Side-chain changes in a nanobody directed at a BrnT family toxin

An arginine on one strand of the target, a BrnT family toxin from Bifidobacterium, places a positive charge beside an otherwise largely nonpolar patch of leucine, valine and isoleucine. The binder modelled at this site is a 119-residue nanobody. All structures and outcomes described here come from computation, and none has been measured.

Target sequence, possibly one domain of the protein: MSDNPMRPIRVDERVHRRHPDVTEDDVRYAWSHIVRSMRRDGKAEPTQYLAVGVAPDGRLLEMLAIIDAGRGTWHVYHAMTAQRKALRELGLI

Starting nanobody sequence: QVQLAETGGGLVQPGGARTLSCAASESIYRLVSIGWYRQAPGKPRELVAEISDDDKITYGDSLKGRFTISRDNAANTVNLQMNNLAPEDTALYYCNAKKIKGAYLRDYWGQGTQVTVSS

Numbering runs sequentially along each chain and follows no antibody scheme. In the starting model, the arginine, target R36, forms salt bridges with binder D53 and D54 in CDR2. Binder V32 in CDR1 lies against target L92. In CDR3, binder I100 meets target L60, L92 and I93, while binder A103, Y104 and L105 run alongside the target strand from G58 to L60, with backbone hydrogen bonds from A103 to L60 and from L105 to G58. Mutations are always in the binder, and each variant is compared with its parent, the best design up to that point.

The first variant carries V32T, which replaces a methyl group with a hydroxyl on the CDR1 valine that rests on target L92. It ranks better than the starting design and becomes the parent. The threonine gives up the L92 contact and only brushes target V35. A small polar group may suit this edge of the interface, although the contacts alone do not explain the gain.

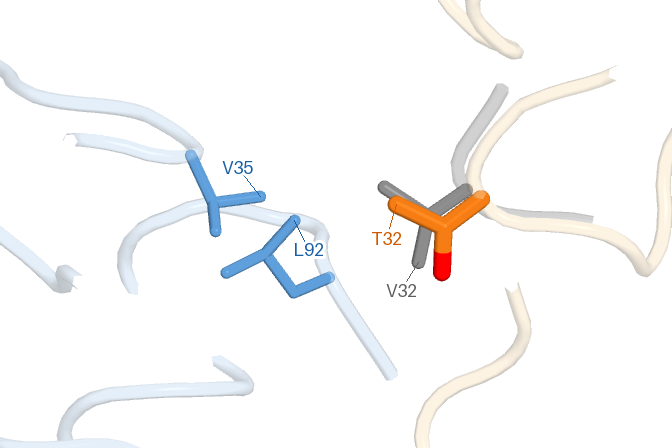
V32T near target V35 and L92, with the old side chain in gray, the new one in orange and target residues in blue. Dashes in these pictures mark polar contacts in a single prediction; the discussion ignores those that don't recur across predictions.

Y104W enlarges the CDR3 aromatic residue that lies over target G58 and R59. The mutation is predicted to be severely damaging, and the variant cannot be placed reliably on the target. A tyrosine ring can lie flat against a glycine and the stem of an arginine, and the broader indole may not fit the same way.

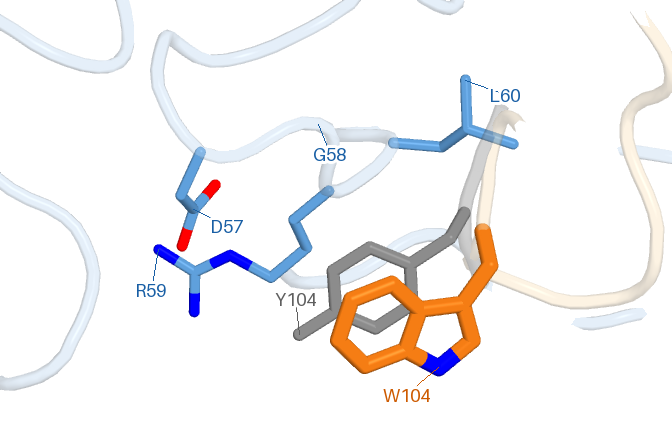
Y104W laid onto the parent's pose, with target D57, G58, R59 and L60.

Y104G removes that side chain altogether, and with it the ring that covers target G58 and R59. This variant ranks far worse and has no dependable binding pose. Glycine offers nothing in place of the ring and makes the loop more flexible, either of which could undermine the parent's arrangement.

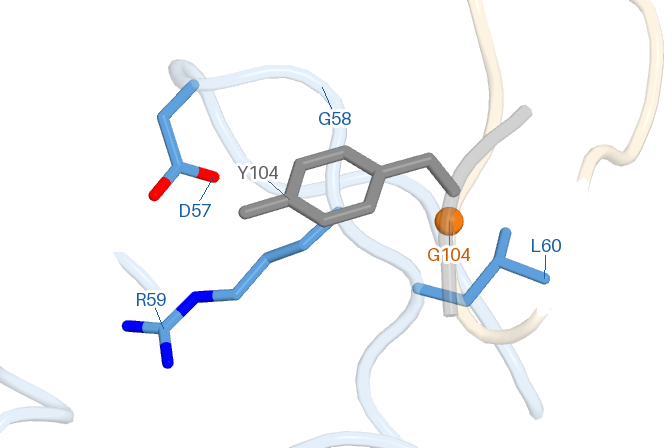
Y104G beside target D57, G58, R59 and L60.

The neighboring leucine in CDR3 contacts target V54 and hydrogen bonds through its backbone to target G58. Changing it to phenylalanine, L105F, is computed to be highly unfavorable, and no trustworthy pose emerges. Both side chains are hydrophobic, so the likely difficulty is shape, with a rigid ring fitting poorly where a branched aliphatic group sat.

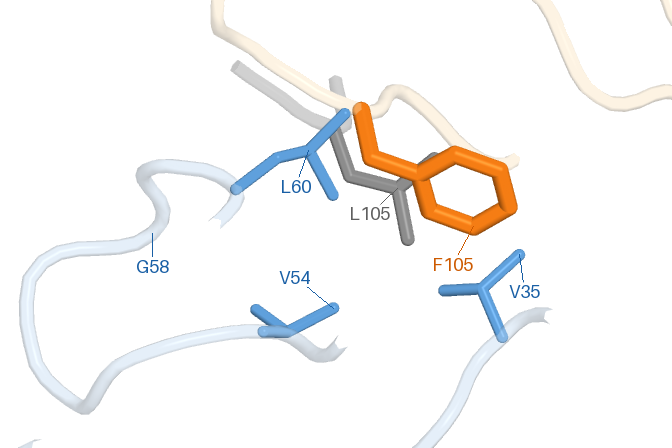
L105F among target V35, V54, G58 and L60.

G102M adds a long side chain to a CDR3 glycine that only grazes target L87. The variant ranks far below the parent, and its position on the target is uncertain. Glycine can adopt backbone angles that are costly for other residues, so the loop may need it in order to turn toward the target strand.

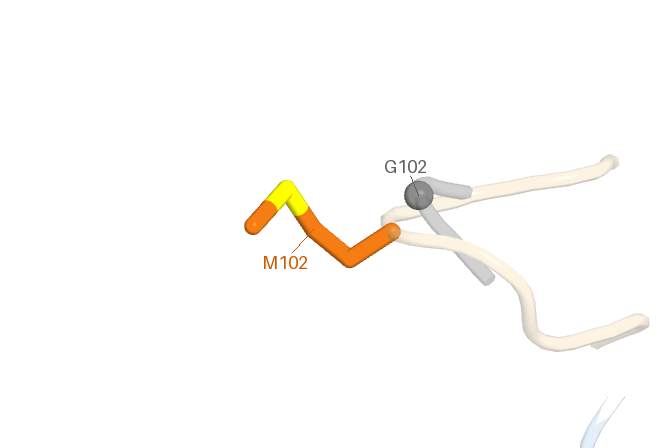
G102M, with no target residue close enough to be drawn.

Y104D puts a short acidic side chain in place of the tyrosine over target G58 and R59. It is predicted to be tolerated, ranking about level with the parent, which is retained. The nanobody takes a different pose, however, in which D104 makes only glancing contact with target Q48 and Y77. The tie therefore does not show that aspartate can do the tyrosine's job, and no replacement tried here reliably keeps the original pose.

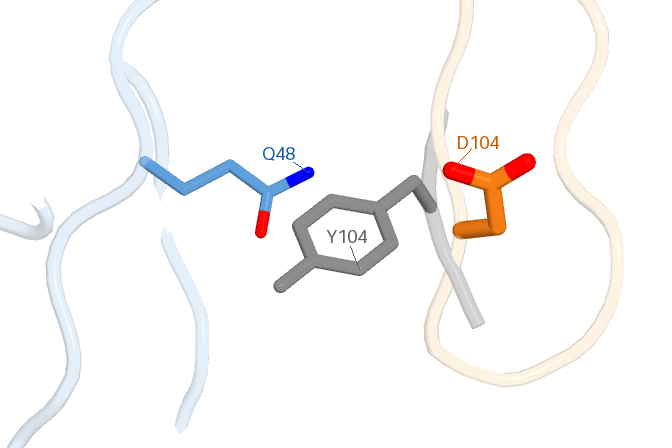
Y104D near target Q48, with the parent binder laid onto the variant's pose.

L105N exchanges the leucine next to target V54 and G58 for a polar residue of similar size. The predicted damage is large, and the model settles on no convincing pose. An amide against a valine would probably lose its hydrogen bonds to water without finding new partners, so similar size appears to be insufficient.

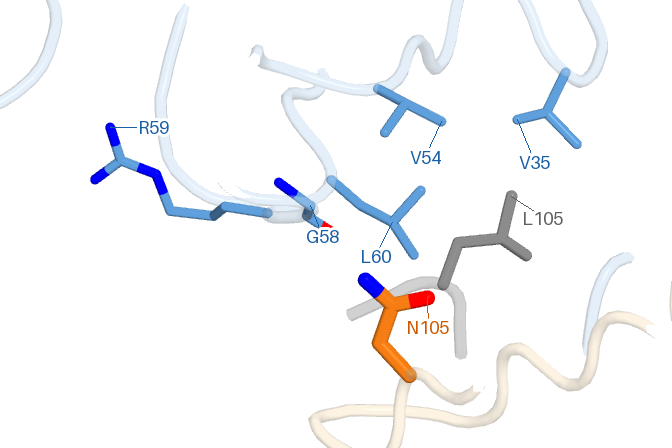
L105N laid onto the parent's pose, with target V35, V54, G58, R59 and L60.

In CDR2, D54Y replaces an aspartate that both lies against target R36 and forms a salt bridge with it. The variant ranks worse. The tyrosine still rests on the arginine, but the salt bridge is gone, which suggests that charge pairing is worth more at this position than the surface of an aromatic ring.

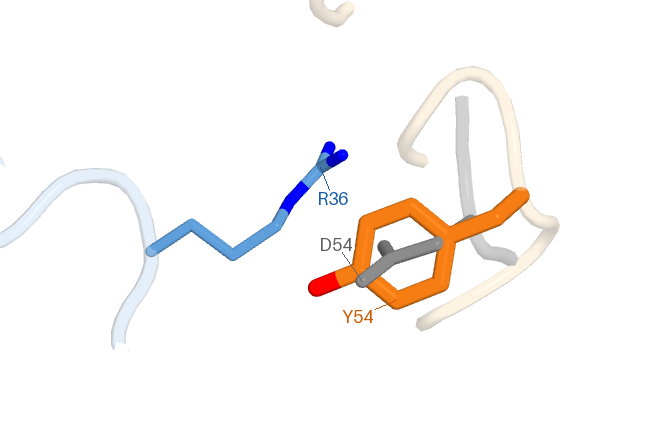
D54Y next to target R36.

I100N and L105T together make two hydrophobic CDR3 residues polar. In the parent, I100 sits against target L60 and L92, while L105 touches target V54 and bonds to the G58 backbone. The pair is computed to be strongly unfavorable and leaves the pose unresolved. Loss of nonpolar contact is a plausible cause, but the effect cannot be divided between the two mutations.

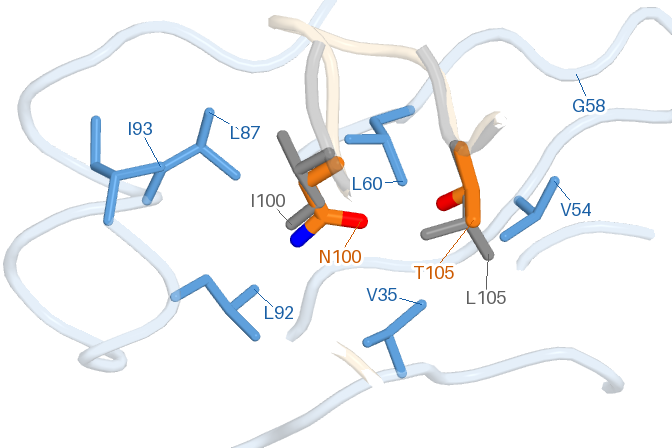
I100N and L105T laid onto the parent's pose, with target V35, V54, G58, L60, L87, L92 and I93.

D53R reverses the charge of the other CDR2 aspartate paired with target R36. This mutation is computed to be unfavorable. The new arginine only skims target R36, G91, L92 and I93, and the salt bridge is lost with no firm contact to replace it. A long, positive side chain is probably a poor neighbor for the target's own arginine.

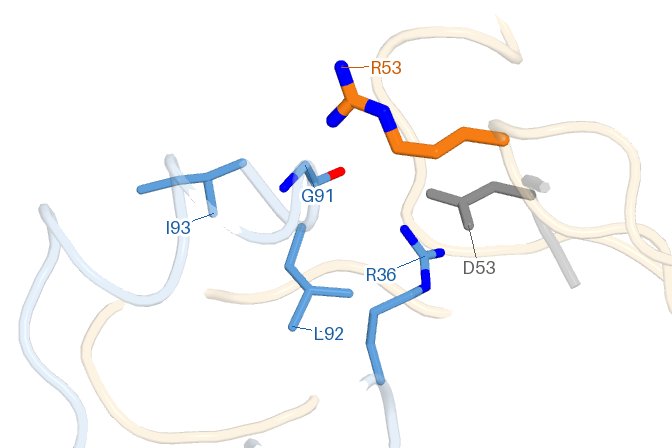
D53R near target R36, G91, L92 and I93.

I57T alters a CDR2 residue that has no persistent contact with the target. The ranking is essentially unchanged, and the mutation is not carried forward. The threonine also stays clear of the target, as fits a position outside the interface. Binder I100 picks up a contact with target L87 in this model, without evident benefit.

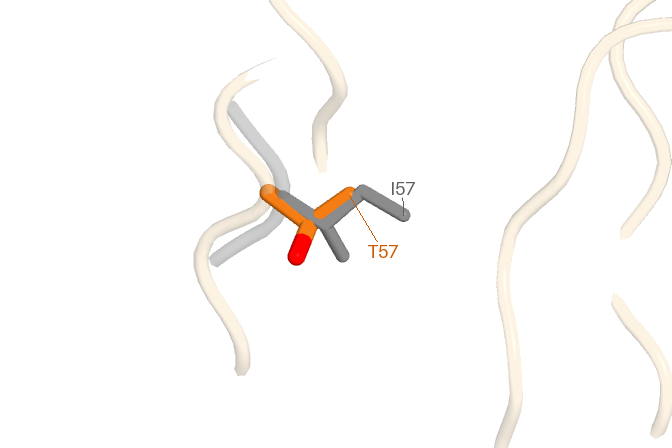
I57T, with no target residue near enough to be shown.

I100F introduces an aromatic ring where the CDR3 isoleucine nestles against target L60 and L92. The variant ranks much worse than the parent and yields no reliable pose. Although the surroundings are hydrophobic, the space between these leucines may be too confined for a phenyl ring.

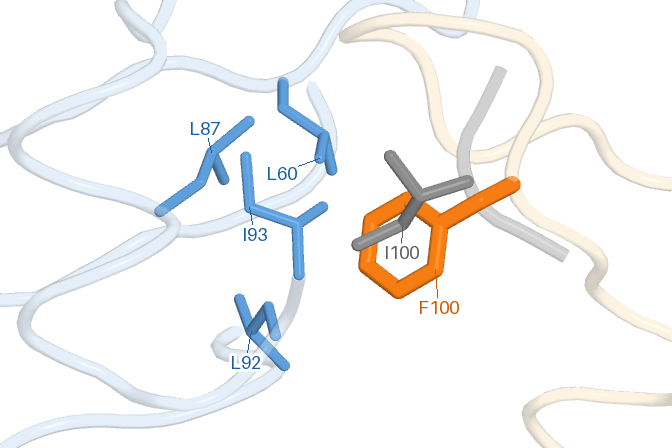
I100F among target L60, L87, L92 and I93.

L105P substitutes proline for the leucine that contacts target V54 and pairs with the backbone of target G58. Proline is predicted to be very damaging here, with the placement of the nanobody left in doubt. It lacks a backbone amide hydrogen, restricts the chain's conformation and cannot reach as far as leucine, any of which could disturb the fit along the target strand.

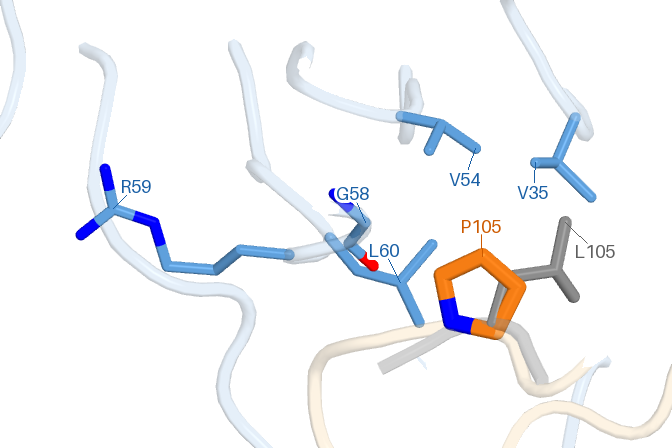
L105P laid onto the parent's pose, with target V35, V54, G58, R59 and L60.

I100W places the largest aromatic side chain at the position that meets target L60 and L92. The result is computed to be very unfavorable, and no well-defined pose is found. Taken with the phenylalanine variant, this suggests that the target's leucine cluster has little room for additional bulk.

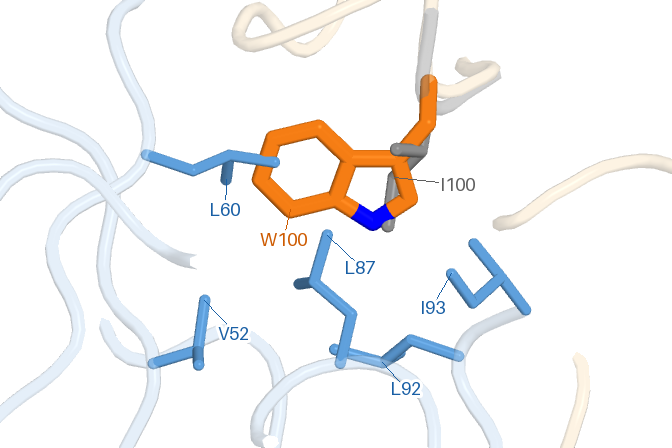
I100W laid onto the parent's pose, with target V52, L60, L87, L92 and I93.

L105K brings a flexible, positively charged side chain to the leucine's place by target V54 and G58. It ranks far worse, again without a credible pose. A charge is likely to be costly against this nonpolar surface. With aromatic, polar, cyclic and charged replacements all faring badly, the position appears to depend on both the shape and the hydrophobicity of leucine.

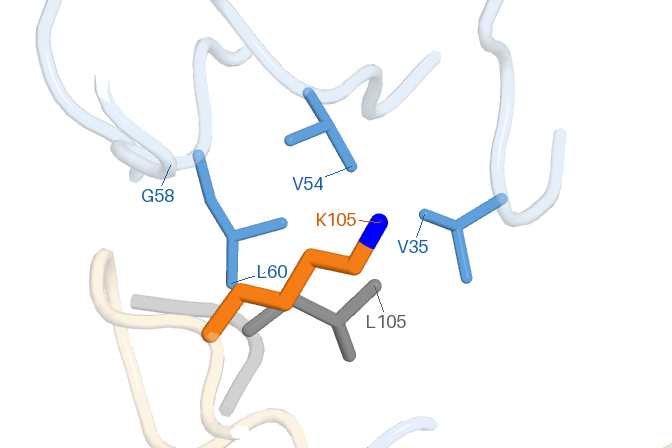
L105K among target V35, V54, G58 and L60.

D53N converts the aspartate that forms a salt bridge with target R36 into its neutral amide. The mutation is predicted to be advantageous, and this variant becomes the parent. N53 hydrogen bonds to R36 and also to the backbone of target G91. Elsewhere, binder I100 gains contact with target L87 and I93, while the backbone bond between binder L105 and target G58 is lost. Asparagine can donate as well as accept hydrogen bonds, which may let it link the arginine to the target's terminal loop while binder D54 still supplies a negative charge. Read alongside D53R, the result points to a short polar side chain at this position, with no need for a charge.

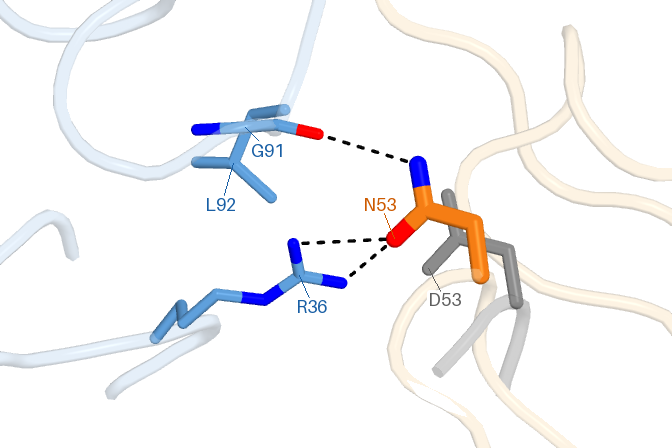
D53N with target R36, G91 and L92.

I100V and K101E are made together in CDR3 of the new parent. The first shortens the isoleucine that now touches target L60, L87, L92 and I93, and the second reverses the charge of a lysine with no lasting target contact. The variant ranks better, and both mutations are kept. V100 retains the same hydrophobic partners, and E101 makes no stable contact with the target. Valine may fit the cluster more comfortably, or glutamate may improve the electrostatics near the target's arginines, but neither mutation is tested alone and the contacts do not settle the question.

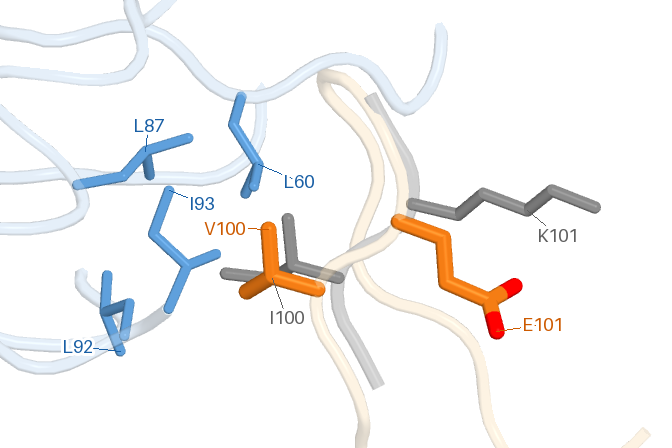
I100V and K101E, with target L60, L87, L92 and I93.

This last variant is the best design overall and carries V32T, D53N, I100V and K101E. It ranks far better than the starting nanobody, and its interface is predicted with moderate confidence.

Final nanobody sequence: QVQLAETGGGLVQPGGARTLSCAASESIYRLTSIGWYRQAPGKPRELVAEISNDDKITYGDSLKGRFTISRDNAANTVNLQMNNLAPEDTALYYCNAKKVEGAYLRDYWGQGTQVTVSS

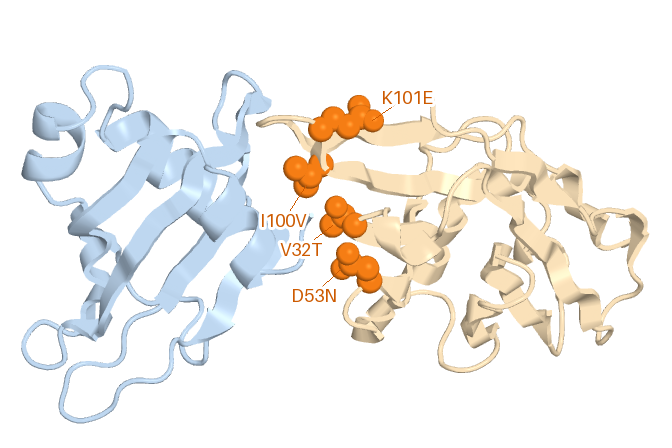
The whole final complex, with the target in pale blue, the binder in pale orange and the side chains that differ from the start as orange spheres.

Around target R36, the predictions favor an aspartate at binder position 54 to form the salt bridge and an asparagine at 53 to hydrogen bond with both R36 and the target G91 backbone. Against target L60, L87, L92 and I93, they favor a compact, branched aliphatic residue at binder position 100, either isoleucine or valine, the latter tested only together with E101. Along the target strand, they favor keeping the backbone bond from binder A103 to target L60 and the tyrosine at 104 over target G58 and R59. Glycine at binder position 102 and leucine at 105 are also best retained, even though neither is a main contact in the final model, and threonine is preferred to valine at 32. The predictions argue against aromatic bulk at binder positions 100 and 105, a polar residue, lysine or proline at 105, tryptophan or glycine at 104, arginine at 53, and trading the charge at 54 for a ring.